The starting design is an antibody Fv modelled against a bacterial YheU family protein.

Target: MHQVNNSDHSEEGVEIPHKEIKPDTLRRMIQEFVTRDGCDWAETGCTLEDKVEEVLQQLKNQQVKVVFDLKTQTANLVPCT

Starting design: VH: QVQLQESGPGLVKPSETLSLTCTVSGFSVSKGVWHWVRQAPGKGLEWLGVILEPEIFLYNTPFTSRLTISVDTSKNQFSLKLSSVTAADTAVYYCARREGRSLDHWGQGTLVTVSS VL: EIVLTQSPDFQSVTPKEKVTITCRASQSVSNNLHWYQQKPDQSPKLLIKHVSTLQSGIPSRFSGSGSGTDFTLTINSLEAEDAATYYCQQFEHGRVTFGQGTKLEIK

Folding the sequences together gives this model.
């Protein structure tokens, strides 16, 4: 983990511990995240399940976190670095 | 302006499920952050849980096994179910909207009594 | 995890007096501390958010101060309609915690 940038988002975002989110909901959030960002994982032969599992590991390793954005009123995945 | 109103049965038998609905006016239920809070007679406020987009439900720890919060966007409502109730669940139940980090809009509250 | 402890639990007060209610957090909550007033048979009403910001329509006799773990709600000249129970509230990680409440009655 290269940096923690919590001071930059303290007023506009609220971290939600991923372990408190139901597994099915968290998986759906991850699926939307990997497909919405338009990454080229489908062109590289990786499956959606492969990318979802990768993000799940990033959450466990504290490389990604869930942040609720107070302005947009929705939660998203955000890199910790 | 946003208005919240709780509705549901005022009397529930022990061991049954308490069900309440909060009807939201003046704001889309799908775009807000909605909380349930209760208050036993003569006692303080007790936070029960919240629903956030996208379908994140956070429940106060004592209630995680008994509490379900849900949303019905077609009726602009969100709901509470509390299973296996006892007399200790007798309380006034409030729905509330969070804006920022505080609860700025509250319903009027509805008393639910758990009794035989 | 965070516990908010208010003091006193109850206070009987005379109109025109200054009233001070404290809220102590078990861990730092920075400035994420808010105050509510609840009159008998009514829903809670937000008075002050973020320690010291008075909400619209709240009389200037109400004020808040503090930071970190120690917070104070002050009513500079109590009026009869201020008889109510007051709660502090913190917000962390999407979760809400209330203090146990402080009830003010008029002598």
């Amino acid at each position: 983990m290269h940096q923690v940038n919590n001071s930059d988002h303290s007023e506009e975002g609220v971290e939600i511990p991923h372990k408190e989110i139901k597994p099915d909901t968290l998986r759906r959030m991850i699926q939307e995240f990997v497909t919405r960002d338009g990454c080229d994982w489908a062109e590289t032969g990786c499956t959606l399940e492969d990318k979802v599992e990768e993000v799940l590991q990033q959450l466990k390793n504290q490389q990604v976190k869930v942040v609720f954005d107070l302005k947009t009123q929705t939660a998203n995945l955000v890199p910790c670095t | 302006q946003v208005q919240l109103q709780e509705s549901g049965p005022g009397l529930v038998k022990p061991s049954e499920t308490l069900s309440l609905t909060c009807t939201v006016s003046g704001f889309s239920v799908s775009k807000g952050v909605w909380h349930w809070v209760r208050q036993a007679p003569g006692k303080g406020l007790e936070w029960l849980g919240v629903i956030l987009e996208p379908e994140i439900f956070l429940y106060n720890t004592p209630f995680t096994s008994r509490l379900t919060i849900s949303v019905d966007t077609s009726k602009n409502q969100f709901s509470l179910k509390l299973s296996s109730v006892t007399a200790a669940d007798t309380a006034v139940y409030y729905c509330a909207r969070r804006e920022g980090r505080s609860l700025d809009h509250w319903g009027q509250g509805t008393l639910v009594t758990v009794s035989s | 995890e965070i516990v908010l402890t208010q003091s006193p639990d109850f206070q009987s007060v005379t109109p025109k007096e200054k009233v001070t209610i404290t809220c102590r957090a078990s861990q730092s909550v920075s400035n994420n501390l808010h105050w509510y007033q609840q009159k008998p048979d009514q829903s809670p009403k937000l008075l002050i958010k973020h320690v010291s910001t008075l909400q619209s329509g709240i009389p200037s006799r109400f004020s808040g101060s503090g930071s970190g773990t120690d917070f104070t709600l002050t009513i500079n000249s109590l009026e009869a309609e201020d008889a109510a129970t007051y709660y502090c509230q913190q917000f962390e990680h999407g979760r809400v915690t209330f203090g146990q409440g402080t009830k003010l009655e008029i002598k």

Numbering is sequential along each chain. All structures and binding outcomes here are computed, not measured.

VH Val33, Leu52 and Arg98 gather around target Phe68, while VH Leu52 and Leu58 cover target Ile16. VH Arg101 hydrogen-bonds to the target backbone, and VL Phe91 rests on target Val14. Salt bridges join VH Glu55 to target Arg28 and VL Arg95 to target Glu20. Each variant is made from and compared with the working design, the best so far.

The first variant has alanine in place of VH Pro54, glycine in place of VH Tyr59, leucine in place of VH Arg98 and aspartate in place of VL Arg95. The proline lies against target Met29 and Ala75, the arginines contact target Phe68 and Glu20, and the tyrosine has no steady partner. The calculation disfavors this set. No reliable pose emerges, though aspartate might repel target Glu20.

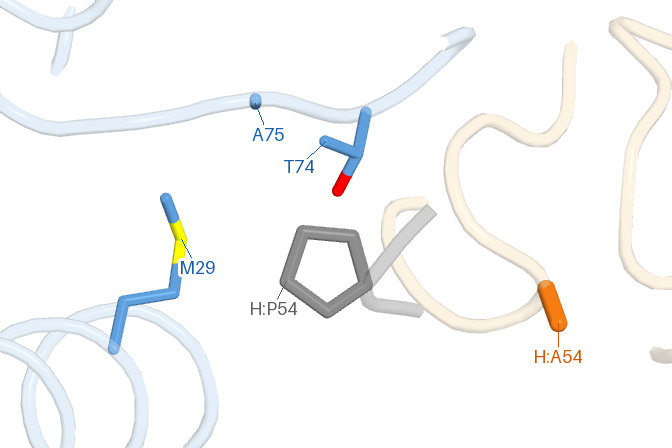
Alanine (orange) in place of VH Pro54 (gray), overlaid on the earlier pose with target Met29, Thr74 and Ala75 (blue). Throughout, dashed lines are the polar contacts of just the one model drawn; a bond that most other predictions lack is treated as absent in the text.

Next is leucine in place of VH Gly100, which grazes target Leu70. This is a far poorer predicted binder. Its pose is uncertain, but the CDR-H3 loop, with its present neighbors, may lack room for leucine.

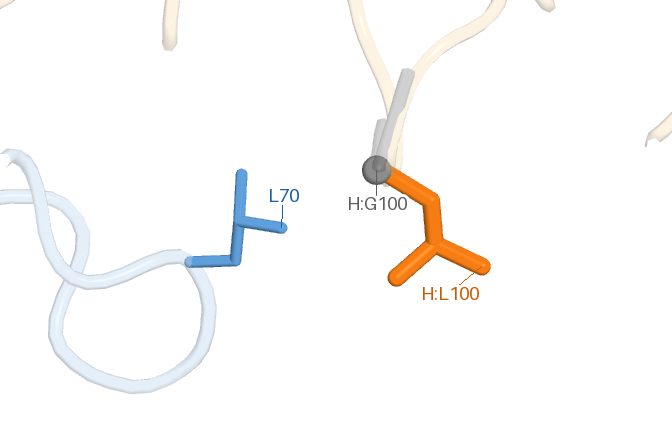
Leucine in place of VH Gly100, overlaid on the earlier pose beside target Leu70.

Another variant pairs arginine in place of VH Lys31, which brushes target Gln73, with phenylalanine in place of VL Arg95, the partner of target Glu20. It is strongly disfavored by the calculation. There is no dependable pose, but phenylalanine cannot keep the salt bridge.

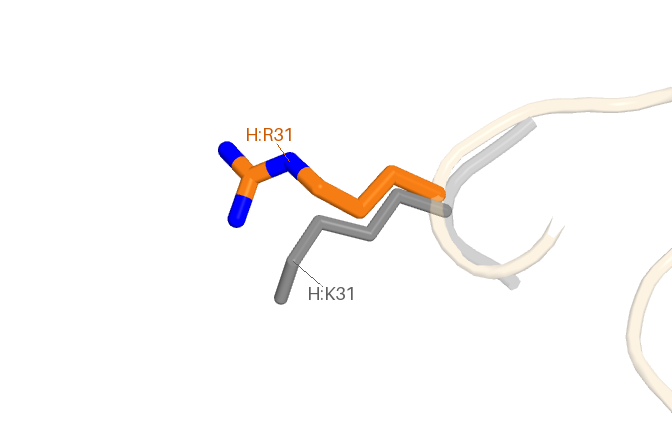
Arginine in place of VH Lys31, overlaid on the earlier pose.

Phenylalanine in place of VH Pro54 changes the residue against target Met29 and Ala75. The modelled interaction gets weaker, and the pose is unresolved. Proline's rigidity may help shape the starting CDR-H2.

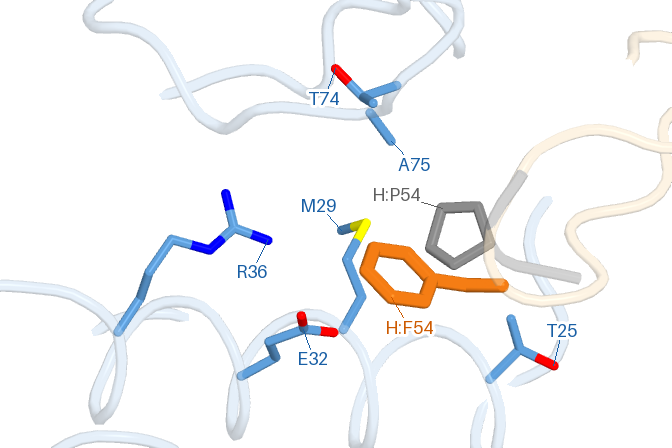
Phenylalanine in place of VH Pro54, with target Met29, Thr74 and Ala75.

Then come threonine in place of VH Glu53 and tryptophan in place of VL Phe91. The glutamate touches target Thr74 and shares a backbone hydrogen bond with target Ala75, while the phenylalanine covers target Val14. The pair is computed to be highly favorable and enters the working design.

The pose shifts: threonine meets target Phe68, and the larger indole spans target Val14 and Leu70. VH Lys31 and Arg98 gain hydrogen bonds to target Gln73 and Leu70 respectively, while VH Val33 leaves target Phe68 and VH Pro54 loses its packing. Better coverage of target Leu70 may explain the gain, but neither mutation can be credited alone.

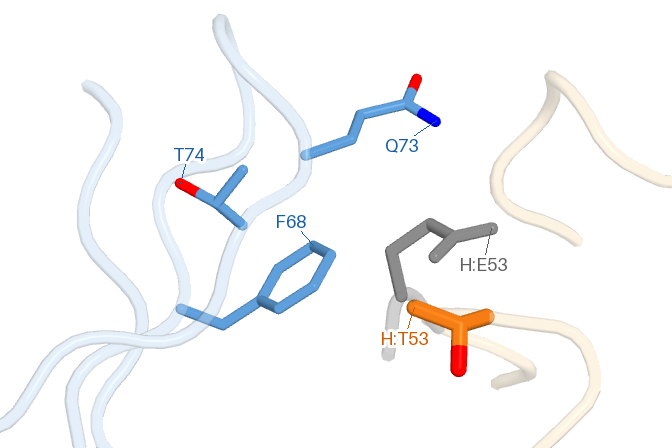
Threonine in place of VH Glu53, with target Phe68, Gln73 and Thr74.

Alanine in place of VL Gly94 adds a methyl group where CDR-L3 skims target Val14 and Glu15. It is predicted to be beneficial and is kept. Alanine also brushes target Pro17, while VH Arg101 loses a hydrogen bond to target Ser10. These contacts explain little; perhaps alanine steadies the loop.

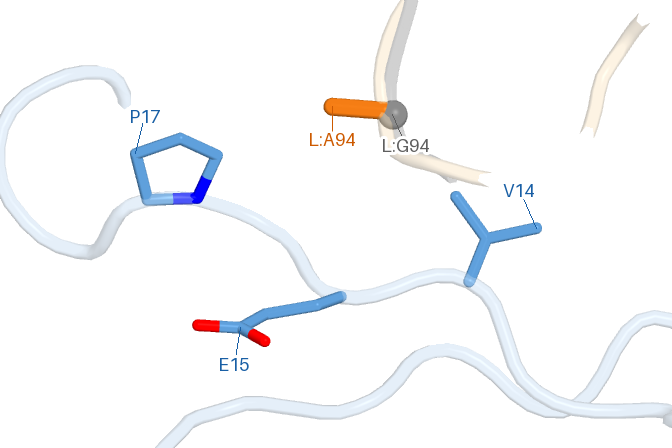
Alanine in place of VL Gly94, with target Val14, Glu15 and Pro17.

The next variant has glycine in place of VH Glu55, the partner of target Arg28, and aspartate in place of VL His93, which grazes target Val14. It is a poorer predicted binder. Aspartate keeps that faint contact, but glycine only brushes target Thr25, making the lost salt bridge the suspect.

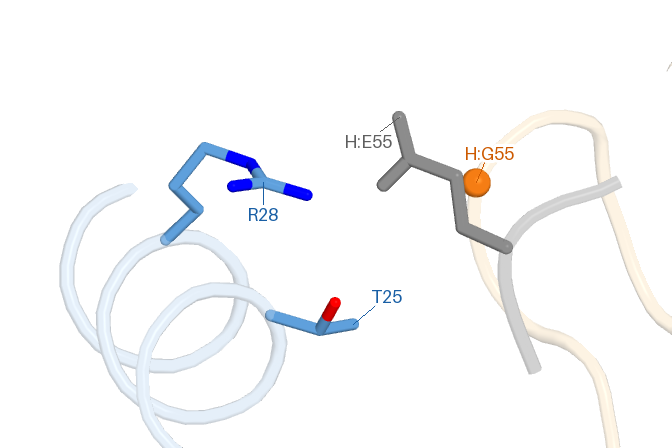
Glycine in place of VH Glu55 in the double mutant, with target Thr25 and Arg28.

Glycine in place of VH Glu55, opposite target Arg28, is then tried alone. It is computed to be unfavorable. The salt bridge disappears, as does VH Leu58's packing on target Glu20. This mutation suffices for a loss, probably through the missing charge pair or a looser loop.

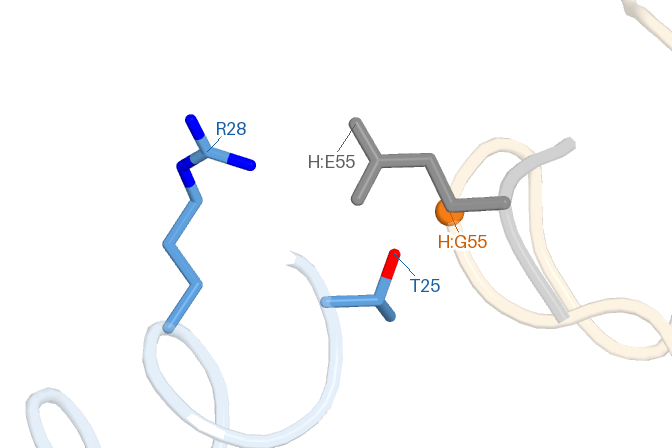
Glycine in place of VH Glu55 alone, with target Thr25 and Arg28.

A VH variant combines tyrosine in place of Lys31, isoleucine in place of Phe57, histidine in place of Arg98 and tyrosine in place of Arg101. Lysine's backbone bonds to target Gln73, and phenylalanine grazes target Glu20. Both arginines lie on target Leu70, with VH Arg98 bonding to its backbone and to target Gln73, and VH Arg101 to the backbone of target Glu11 and Gly13. The modelled interaction weakens.

The first two positions keep their contacts. Histidine rests on target Leu70 and VH Tyr101 on target Glu11 and Glu12, but the arginines' hydrogen bonds are gone. That likely outweighs new contacts from VL Ala94 to target Glu15 and Pro17.

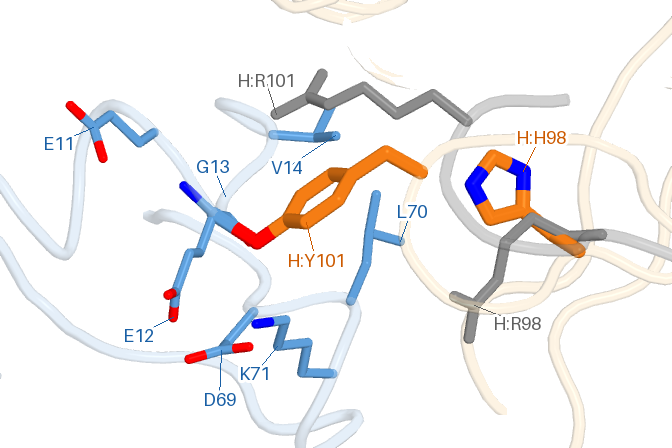
Tyrosine in place of VH Arg101 and histidine in place of VH Arg98, with target Glu11, Glu12, Gly13 and Leu70.

Another VH set has isoleucine in place of both Leu52 and Glu55, valine in place of Ile56 and glutamine in place of Arg101. On the target, leucine covers Ile16 and Phe68, glutamate pairs with Arg28, isoleucine skims Ile16 and its surroundings, and arginine holds Glu11, Gly13 and Leu70. The set is predicted to be strongly deleterious. In a shifted pose, VH Ile52 and Val56 still find hydrophobic partners, so the lost salt bridge and arginine hydrogen bonds are likelier causes.

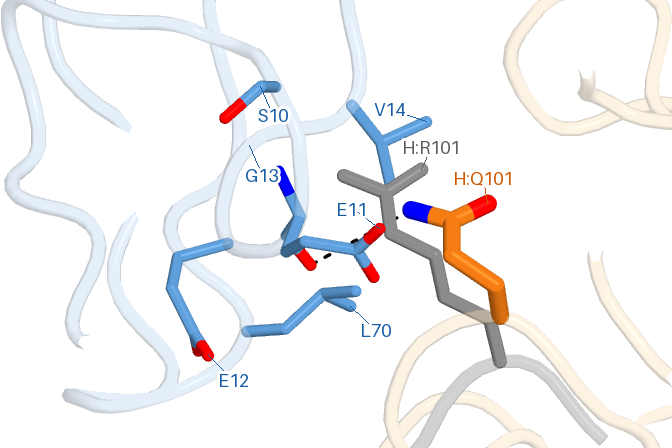
Glutamine in place of VH Arg101, with target Glu11, Gly13 and Leu70.

Leucine in place of VH Gly100, at the edge of target Leu70, now comes with tyrosine in place of VL Glu92, which has no steady partner. The calculation disfavors the pair. Leucine only grazes target Leu70 and tyrosine target Gly13, suggesting added bulk without useful packing.

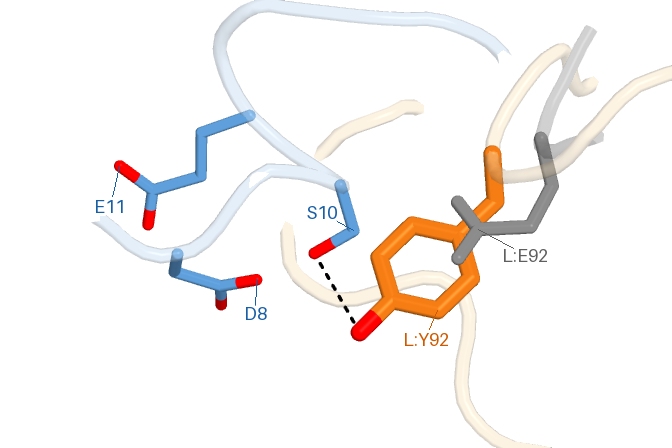
Tyrosine in place of VL Glu92, with target Asp8, Ser10 and Glu11.

Next are isoleucine in place of VH Val33, alanine in place of VH Arg98, leucine in place of VH Gly100 and histidine in place of VL Arg95. On the target, valine touches Gln73, the VH arginine holds Leu70 and Gln73, glycine skims Leu70, and the VL arginine pairs with Glu20. This is a better predicted binder and becomes the working design.

Isoleucine covers target Leu70 and Gln73, leucine settles against target Leu70 and Lys71, and histidine both touches and hydrogen-bonds to target Glu20. The backbones of VH Gly32 and Leu52 take over from VH Lys31 in bonding to target Gln73. Alanine makes no steady contact, but may free room for the leucine, whose earlier variants both retained VH Arg98. No variant isolates that effect.

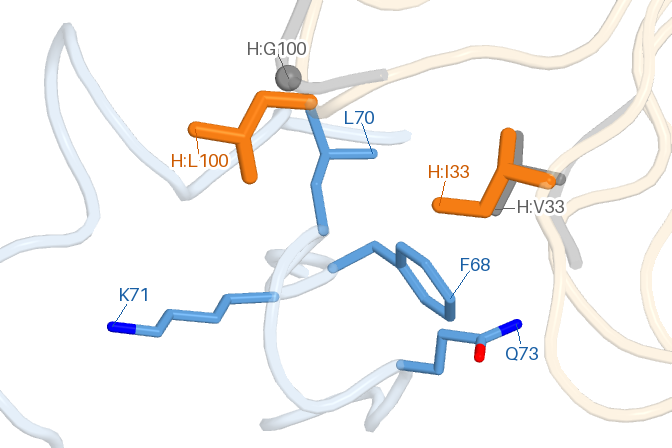
Isoleucine in place of VH Val33 and leucine in place of VH Gly100, with target Phe68, Leu70, Lys71 and Gln73.

Glutamate in place of VL Gln55 alters a residue with no lasting target contact. It is predicted to be neutral and is not kept. Glutamate likewise finds no partner.

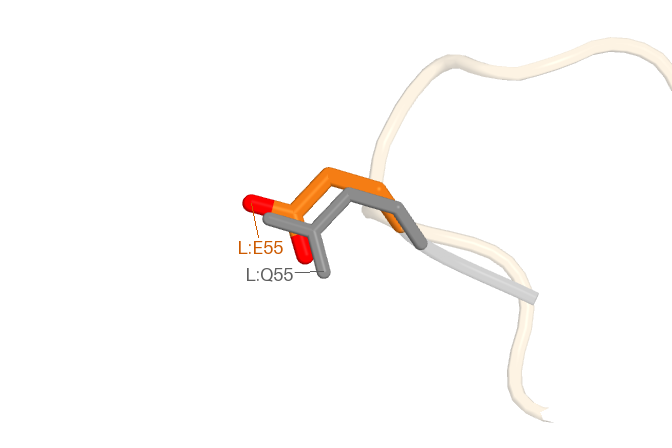
Glutamate in place of VL Gln55.

Glycine in place of VH Leu52 comes with aspartate in place of VH Leu100. The first leucine contacts target Ile16, Phe68 and Gln73, the second target Leu70 and Lys71. The modelled interaction gets much weaker. Only glancing contacts with target Phe68 and Leu70 remain at these positions, so lost hydrophobic packing is the probable cause.

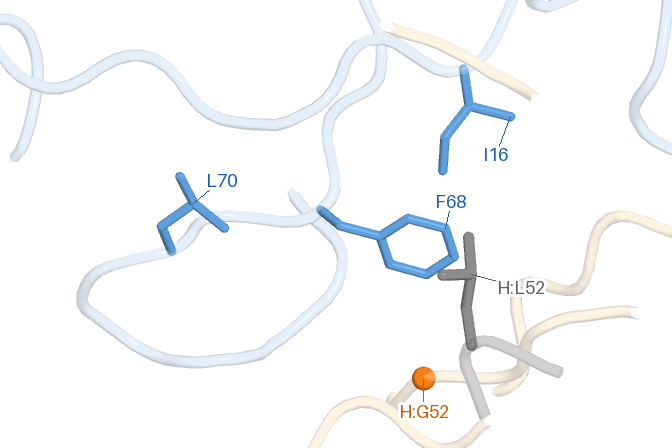
Glycine in place of VH Leu52, with target Ile16, Phe68 and Leu70.

Proline in place of VH Ser28 changes a CDR-H1 position without a steady partner. Predicted binding is about the same, and serine stays. Proline does not engage the target either.

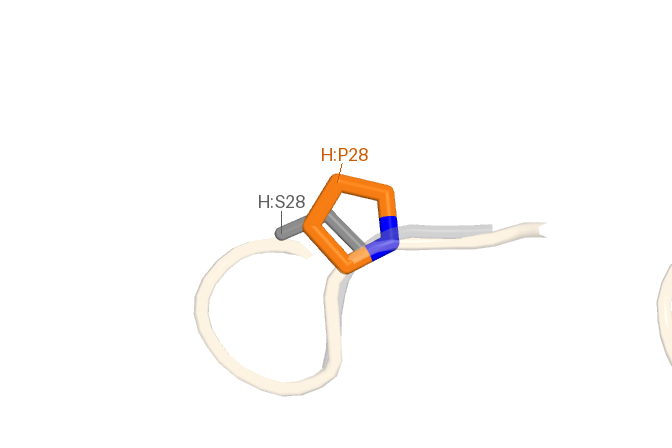
Proline in place of VH Ser28.

Leucine in place of VH Ile33 reshapes the side chain on target Leu70 and Gln73. It is computed to be neutral, so isoleucine remains. Both contacts persist, suggesting that either branching pattern fits.

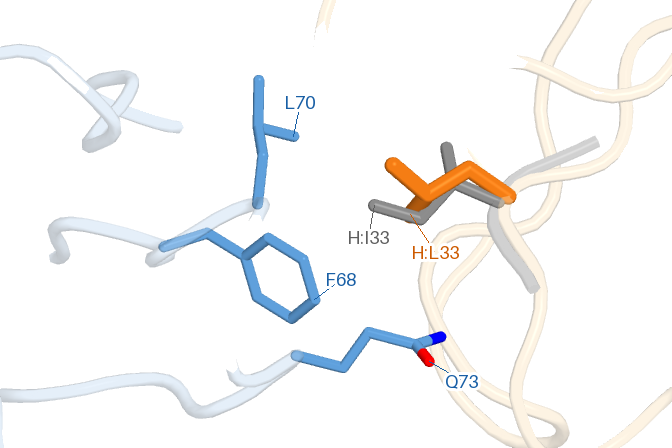
Leucine in place of VH Ile33, with target Phe68, Leu70 and Gln73.

A further variant has tyrosine in place of VH Lys31, aspartate in place of VH Glu55, methionine in place of VL His93 and asparagine in place of VL His95. The lysine skims target Gln73 and VL His93 skims target Val14 and Glu15, while the glutamate and VL His95 hold target Arg28 and Glu20. It is a much poorer predicted binder. Tyrosine and methionine stay peripheral, aspartate forms no salt bridge here, and asparagine loses target Glu20. Losing both polar anchors plausibly explains the drop.

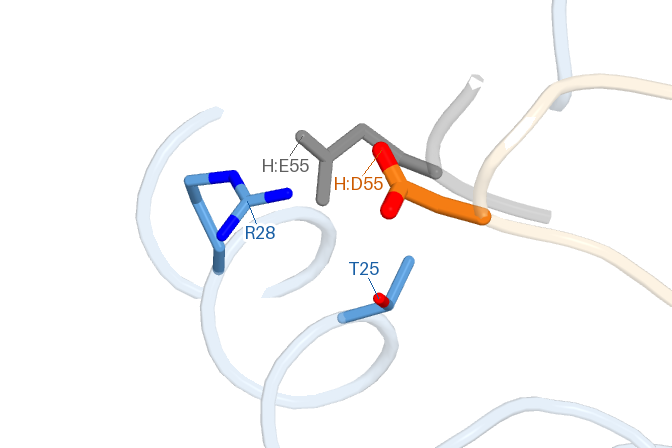
Aspartate in place of VH Glu55, with target Thr25 and Arg28.

Another combines asparagine in place of VH Ile33, phenylalanine in place of VH Pro54, aspartate in place of VH Glu55 and tyrosine in place of VL His95. On the target, isoleucine covers Leu70 and Gln73, proline now has no steady partner, glutamate pairs with Arg28 and histidine holds Glu20. The set is predicted to be deleterious.

Aspartate does reach target Arg28 this time, and asparagine and tyrosine hydrogen-bond to target Gln73 and Glu20. The likelier costs are lost packing at VH 33 and VL 95, and the lost backbone bonds to target Gln73.

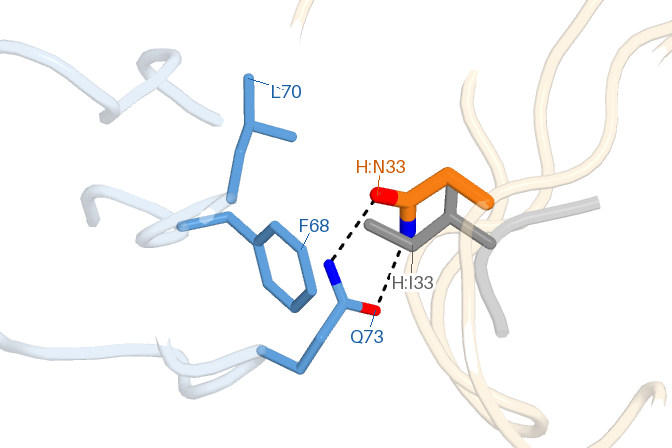
Asparagine in place of VH Ile33, with target Phe68, Leu70 and Gln73.

The best design overall carries VH Ile33, Thr53, Ala98 and Leu100 with VL Trp91, Ala94 and His95. It is a far better predicted binder than the start, with a confidently modelled interface.

Final design: VH: QVQLQESGPGLVKPSETLSLTCTVSGFSVSKGIWHWVRQAPGKGLEWLGVILTPEIFLYNTPFTSRLTISVDTSKNQFSLKLSSVTAADTAVYYCARAELRSLDHWGQGTLVTVSS VL: EIVLTQSPDFQSVTPKEKVTITCRASQSVSNNLHWYQQKPDQSPKLLIKHVSTLQSGIPSRFSGSGSGTDFTLTINSLEAEDAATYYCQQWEHAHVTFGQGTKLEIK

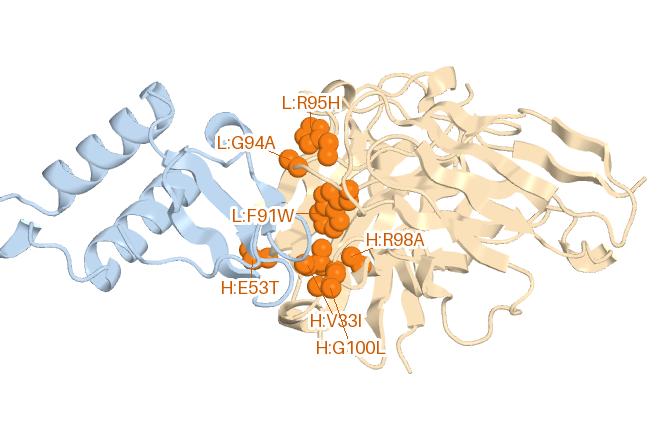
The final complex, with the target pale blue, the binder pale orange and mutated side chains as orange spheres.

The predictions favor a binder that covers target Ile16, Phe68 and Leu70, using aliphatic side chains at VH 33, 52, 58 and 100, threonine at VH 53 and tryptophan at VL 91. Around that patch they favor polar anchors: VH Glu55 for target Arg28, VH Arg101 for the backbone of target Glu11 and Gly13, VL His95 for target Glu20, and VH backbone bonds to target Gln73. Alanine is preferred to glycine at VL 94. They argue against tiny or polar replacements for the aliphatic residues, against dropping the anchors, and against leucine at VH 100 while VH Arg98 remains.